User: The target is an SCP2 domain-containing protein from Neobacillus.

Target sequence: MIMIEILSKFVQALEHQAHVLPLIRKTDLQLHLEVNDQTAVLVFHNGEIFIKPDAVNQLTRFKISGTKDSFKLLLEGKEKLRKLERTGRLEVIAPLRTTLLLESIFYLTRPDDYLEKII

Starting nanobody, numbered sequentially: QVQLQESGGGLVQAGGSLRLSCTTSGFTLKHTWNSWFRQAPGEEREFVGAITSGNGYTDYADSVKGRFTISRDNAKNTFYLQMNSLKTEDTAVYYCAKWQFGKYGGEFINEYYWGQGTQVTVSS

Computed backbone of the complex, before any changes:
Amino acid sequence: MIMIEILSKFVQALEHQAHVLPLIRKTDLQLHLEVNDQTAVLVFHNGEIFIKPDAVNQLTRFKISGTKDSFKLLLEGKEKLRKLERTGRLEVIAPLRTTLLLESIFYLTRPDDYLEKII
Amino acid sequence: QVQLQESGGGLVQAGGSLRLSCTTSGFTLKHTWNSWFRQAPGEEREFVGAITSGNGYTDYADSVKGRFTISRDNAKNTFYLQMNSLKTEDTAVYYCAKWQFGKYGGEFINEYYWGQGTQVTVSS
Repeated sequence: MIMIEILSKFVQALEHQAHVLPLIRKTDLQLHLEVNDQTAVLVFHNGEIFIKPDAVNQLTRFKISGTKDSFKLLLEGKEKLRKLERTGRLEVIAPLRTTLLLESIFYLTRPDDYLEKII
Repeated sequence: QVQLQESGGGLVQAGGSLRLSCTTSGFTLKHTWNSWFRQAPGEEREFVGAITSGNGYTDYADSVKGRFTISRDNAKNTFYLQMNSLKTEDTAVYYCAKWQFGKYGGEFINEYYWGQGTQVTVSS
């Protein structure tokens, strides 16, 4: 519920941020997000990001797991993915190259800054 | 209101092909998945496949990969399920569905919208 709303803000902000688009254009993967007892899948494909409904029974190679508060820090661009992993606040199942790419995408996308700047 | 209607179901011999259509009406949000599900008697409804309205990204259940193809025609508000190499275990009621996500009319939408279903029967 709250997780899906934060994720929606992230995807919406990303679509309007030209500095992240080159990273997105080079990314083709599915990322499984486990937040407490909730799940969501982000699809990076063909220069786009979109949310997949949780009705699909498919194993994914890339996963981030953790608490709701840790995911808020990540998706709002307030803390780096690898720092959250290093401090035990998130678990990351992905190769280092993929983790670094995701870190750049999440940290460069600032949905709260986008919403605050429309004044 | 969002409405979906399936067509094209029927009886077909094993090894045959059938094409289902889903015609939609009502509002469409930017982030929309057009999906097919099926339900055999006494079983839970299972995912078959989906296509995004925007970029045409497809995803399929393992049991149908390589045999079924989803496509869409946004101009006709219609999406399709092409079923090839049909097996008796593909016999089910097939439902089209649309998952929509975003704001509409001041409300946040995160919902599936469903058709009424169409019977597909594959005989040996």

All structures and outcomes here are computed predictions, untested by experiment.

What do N55R and W99Y do to the nanobody?

Advisor: Predicted binding is improved, making this mutant the current lead. In CDR2, Asn55 hydrogen-bonds to target Glu48, while Arg55 holds that residue and also reaches the backbone of target Asn46. In CDR3, the smaller Tyr99 keeps target Pro53 but gives up Ile51. Either mutation could account for the gain.

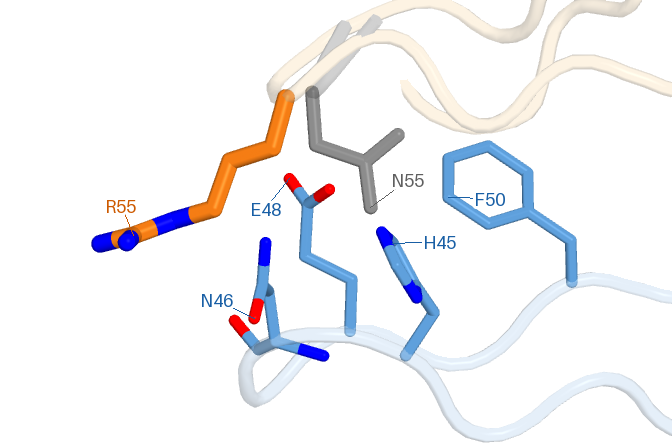
N55R near target Asn46 and Glu48, with the old side chain gray, the new one orange and target residues blue. Here and below, any dashes link polar atoms that lie close in one sampled model; the text follows the consensus of the predictions, so the two can differ.

User: What about Y57L with F108H?

Advisor: Computed binding goes down sharply. In the current lead, Tyr57 meets target Gln30, Val43 and His45, and Phe108 rests against target Glu5 and Ser8. The mutant cannot be placed reliably, so its contacts are unknown.

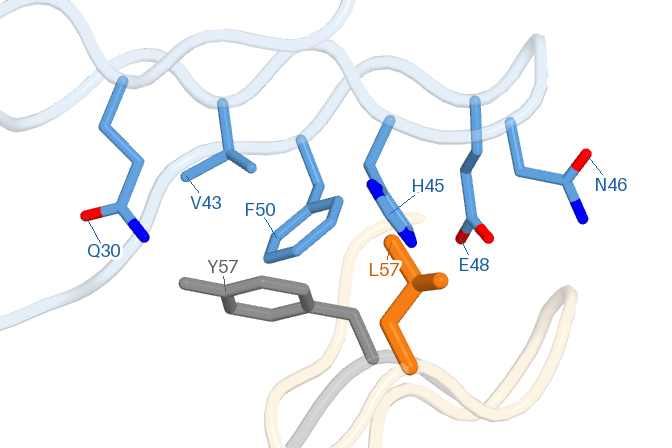
Y57L beside target Gln30, Val43 and His45.

User: And H31Y with R55S?

Advisor: The pair is expected to hurt. In CDR1, Tyr31 keeps histidine's contacts with target Val11 and Glu15 and adds Ile49. Ser55 hydrogen-bonds to target Glu48 but loses arginine's packing and its link to Asn46, which may be the cost.

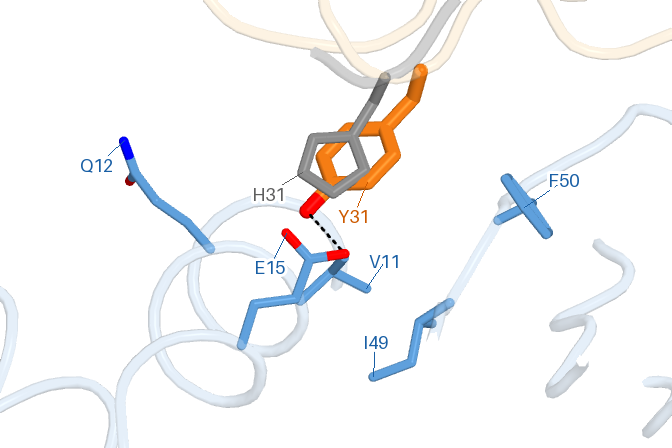
H31Y with target Val11, Glu15 and Ile49.

User: How do Y57Q and D59E fare?

Advisor: Predicted binding is greatly reduced. The mutations remove the ring lying against target Val43 and His45 and lengthen the acid paired with target Lys52. No dependable binding mode emerges to show which matters more.

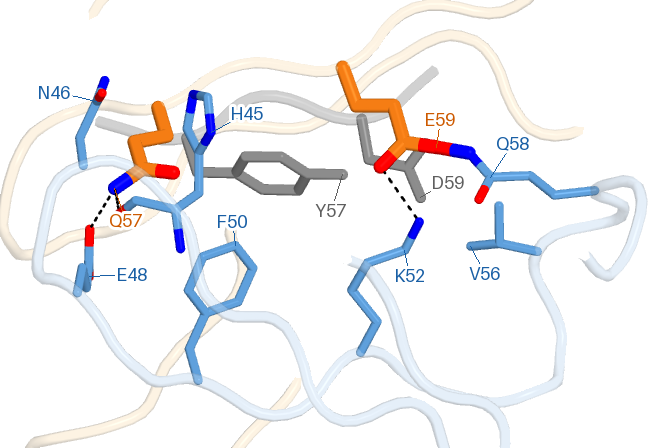
Y57Q and D59E near target His45, Phe50 and Lys52.

User: What happens with Y57F and K103Y?

Advisor: Computed binding goes up, and both mutations join the current lead. Phe57 retains target Val43 and His45 while losing the hydrogen bond to Gln30. Where Lys103 only grazes target Gln12, Tyr103 lies against target Lys9 and hydrogen-bonds to Glu5, plausibly anchoring CDR3 on the helix.

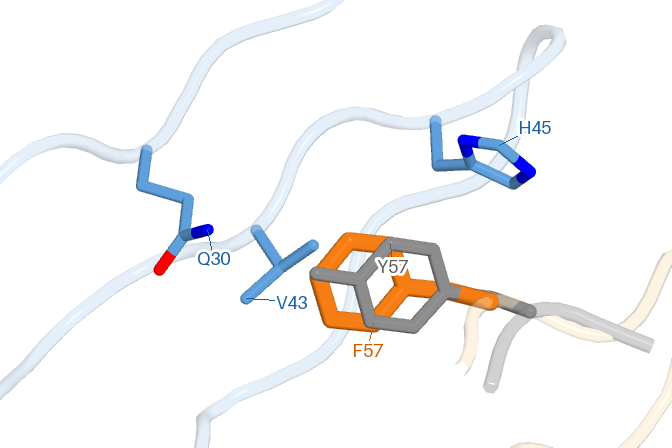
Y57F next to target Gln30, Val43 and His45.

User: What about S53T and Y112L?

Advisor: This mutant is expected to be a much weaker binder. Binder position 53 hardly reaches the target with either side chain. Tyr112 sits against target Pro53, whereas Leu112 finds no lasting partner, suggesting that the lost ring-on-proline packing matters.

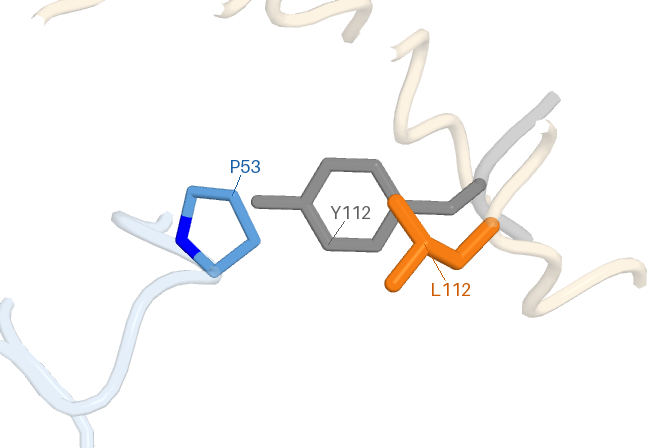
Y112L beside target Pro53.

User: And T52N with G56E?

Advisor: Predicted binding is about unchanged, so the current lead stays. Asn52 loosens threonine's contact with target Phe50, and Glu56 makes no stable contact. As the nanobody shifts, its Lys30 loses a salt bridge to target Glu15 while its Arg55 gains one to target Glu48, perhaps compensating.

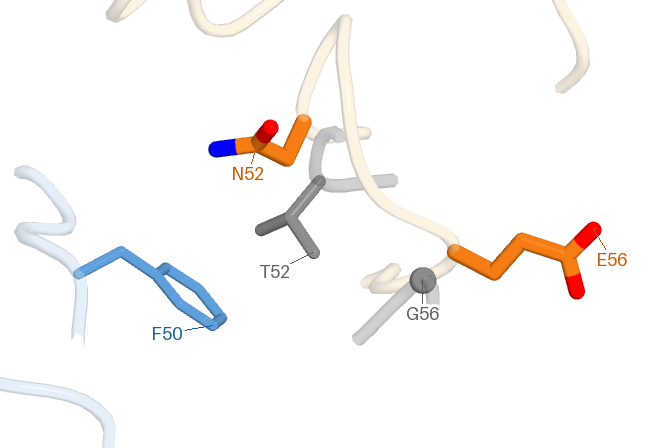
T52N and G56E with target Phe50.

User: What does D59R do alone?

Advisor: It is expected to hurt badly. Asp59 forms a salt bridge with target Lys52, and arginine reverses its charge. Repulsion is a likely explanation, though the mutant has no trustworthy modelled position.

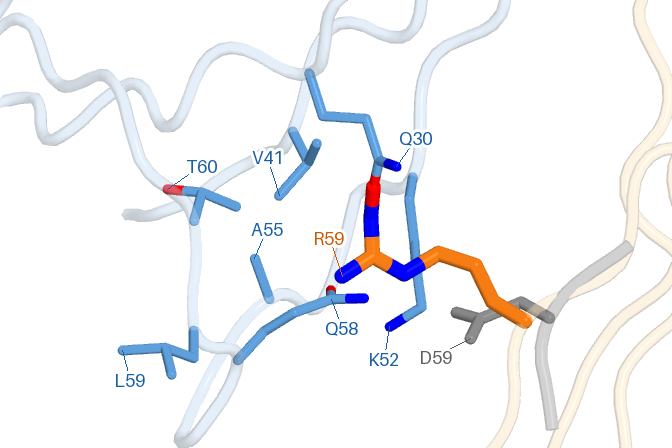
D59R near target Gln30, Lys52 and Gln58.

User: And F101Y?

Advisor: It is expected to help, and it enters the current lead. The ring keeps target Ser8 and Ile51, loses Phe50, and gains a hydrogen bond to the Ile51 backbone. The added hydroxyl probably pays off by satisfying a polar group on that strand.

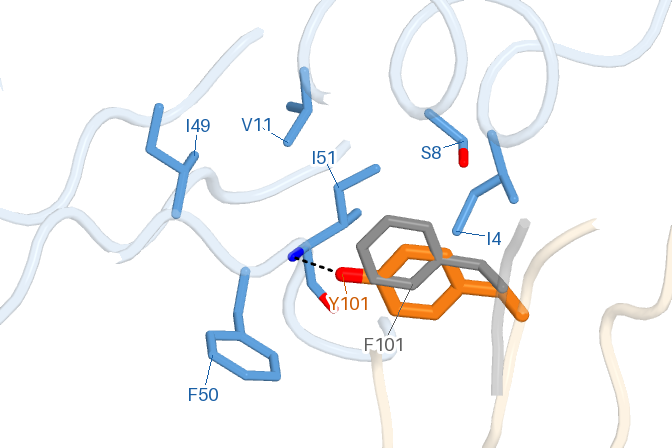
F101Y among target Ser8, Phe50 and Ile51.

User: How does R55S fare with N110D?

Advisor: Computed binding goes down. Ser55 again loses target Asn46, and binder His31 lets go of target Glu15, Ile49 and Phe50. Asp110 keeps target Ile4 and adds Met1, apparently too little to compensate.

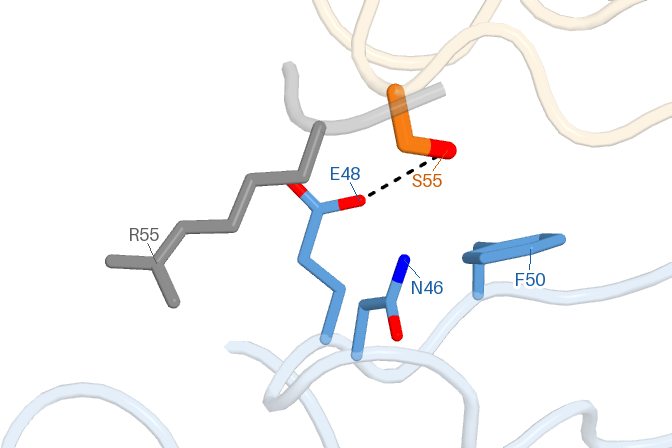
R55S beside target Asn46 and Glu48.

User: What about W33E and Y99M?

Advisor: Predicted binding is reduced by a wide margin, and the nanobody sits differently. Trp33 spans target Val43 and Phe50 through Pro53, hydrogen-bonding to the Ile51 backbone. Glu33 contacts only target Lys52, and that salt bridge seems a poor exchange for such broad packing. Met99 still touches target Pro53.

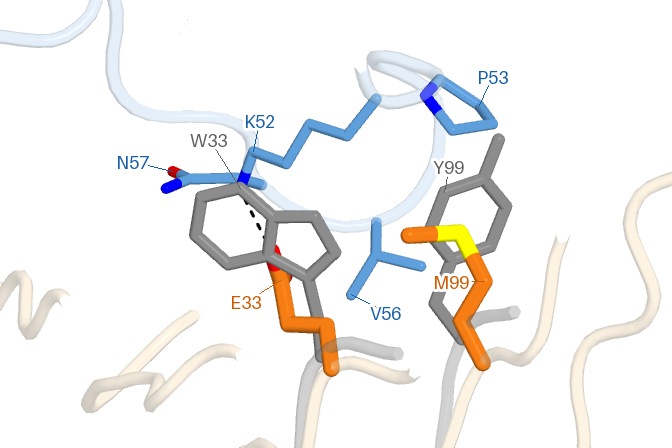
W33E and Y99M near target Lys52 and Pro53, with the old binder overlaid on the new pose.

User: What does Y103F do?

Advisor: Computed binding holds about level, and the current lead keeps Tyr103. Phe103 still lies against target Glu5 and Lys9, so the missing hydrogen bond to Glu5 appears dispensable.

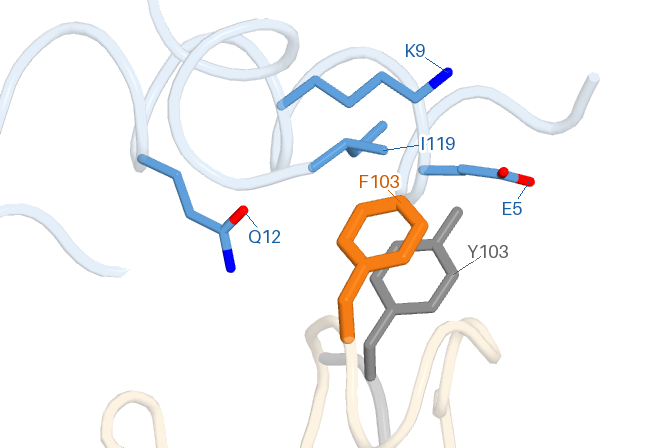
Y103F with target Glu5 and Lys9.

User: And W33Y with F57L?

Advisor: A far weaker binder is expected. Tyr33 retains only target Phe50 and Pro53, losing the Ile51 backbone bond, and Leu57 keeps target His45 but not Val43. Both smaller side chains cover less of the strands, and either could contribute.

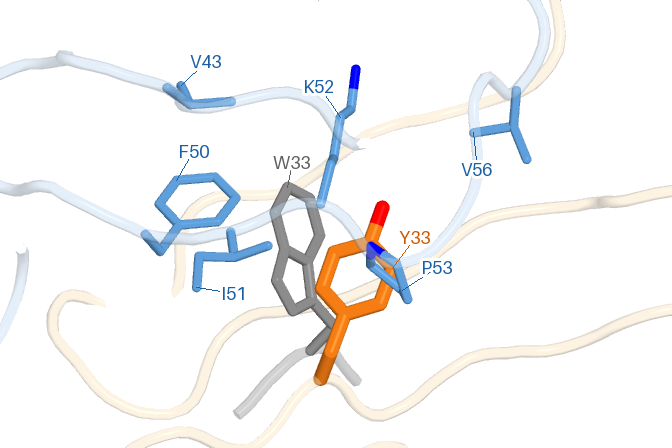
W33Y near target Phe50, Ile51 and Pro53.

User: What about W33F with R55S?

Advisor: Predicted binding is reduced. Phe33 keeps target Phe50, Lys52 and Pro53 but loses Val43 and Ile51, having no ring NH to donate a hydrogen bond. Ser55 holds target Glu48 without reaching Asn46. These losses cannot be weighed separately.

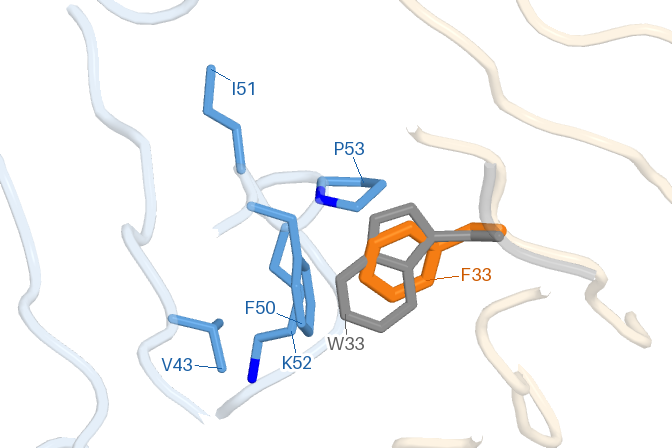
W33F among target Val43, Phe50 and Ile51.

User: How do H31V and Y99F fare?

Advisor: They are expected to make little difference, and neither is kept. Val31 stays against target Phe50 but loses histidine's hydrogen bonds to Glu15 and the Ile49 backbone. Phe99 keeps target Pro53 and adds Ile4, while the nanobody framework picks up target Ala55 and Val56. Extra nonpolar contact may offset the lost bonds.

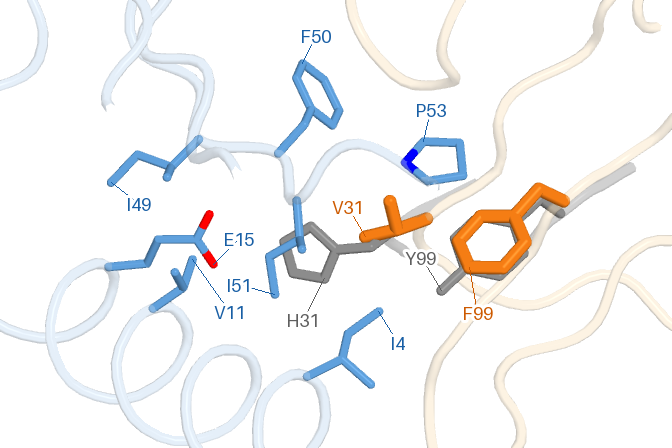
H31V and Y99F with target Ile4, Glu15, Phe50 and Pro53.

User: What does the reversal F57Y do?

Advisor: Predicted binding is essentially unchanged, so Phe57 stays. Tyr57 regains the hydrogen bond to target Gln30 while still covering Val43 and His45. This suggests that K103Y supplies the gain in its earlier pairing with Y57F.

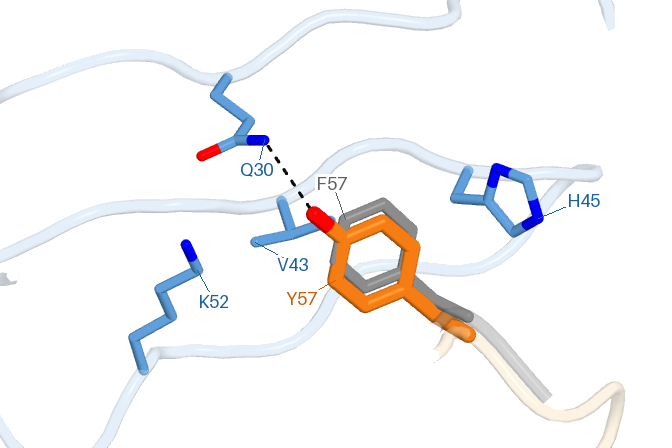
F57Y beside target Gln30, Val43 and His45.

User: And Y101L with N110F?

Advisor: Computed binding goes down steeply. Leucine lacks the ring and hydroxyl that Tyr101 uses against target Ser8 and Ile51, and phenylalanine adds bulk where Asn110 meets target Ile4. With no reliable placement for the mutant, the cause is unresolved.

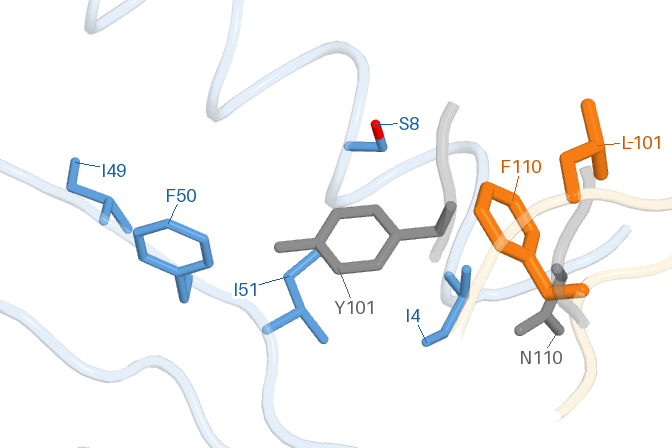
Y101L and N110F near target Ile4, Ser8 and Ile51, with the mutant overlaid on the earlier design's pose.

User: Which design comes out best, and what does this target want?

Advisor: The best carries N55R, Y57F, W99Y, F101Y and K103Y. Its predicted binding is greatly improved over the start, and its interface is modelled with confidence.

Its sequence: QVQLQESGGGLVQAGGSLRLSCTTSGFTLKHTWNSWFRQAPGEEREFVGAITSGRGFTDYADSVKGRFTISRDNAKNTFYLQMNSLKTEDTAVYYCAKYQYGYYGGEFINEYYWGQGTQVTVSS

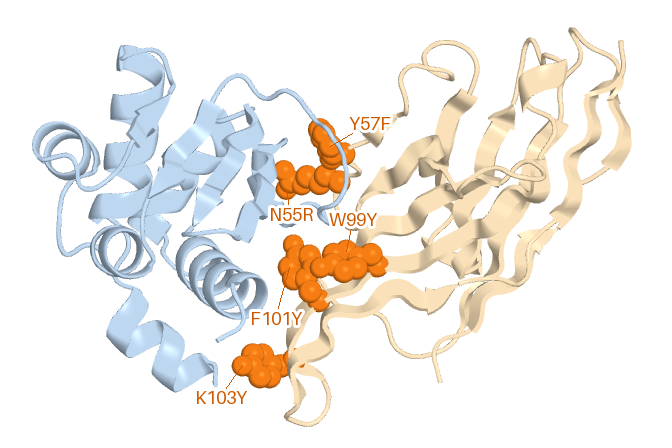
The final complex, with the target pale blue, the binder pale orange and side chains that differ from the start as orange spheres.

The predictions favor aromatic coverage of the target's strands. Binder Trp33 and Tyr101 combine packing with hydrogen bonds to the backbone of target Ile51, while Phe or Tyr at binder position 57 covers target Val43 and His45. In CDR3, rings at 99 and 112 meet target Pro53, and rings at 103 and 108 lie along the helix around target Glu5. The hydroxyls at binder positions 57 and 103 appear optional.

Among polar contacts, the predictions favor binder Asp59 opposite target Lys52, and the long Arg55 reaching target Asn46 and Glu48. Binder positions 31, 52 and 56 seem more tolerant.

They argue against a positive charge at binder position 59. On the less certain evidence of paired mutations, they also disfavor serine at 55, smaller replacements for Trp33, and removing the rings at 57, 101 or 112.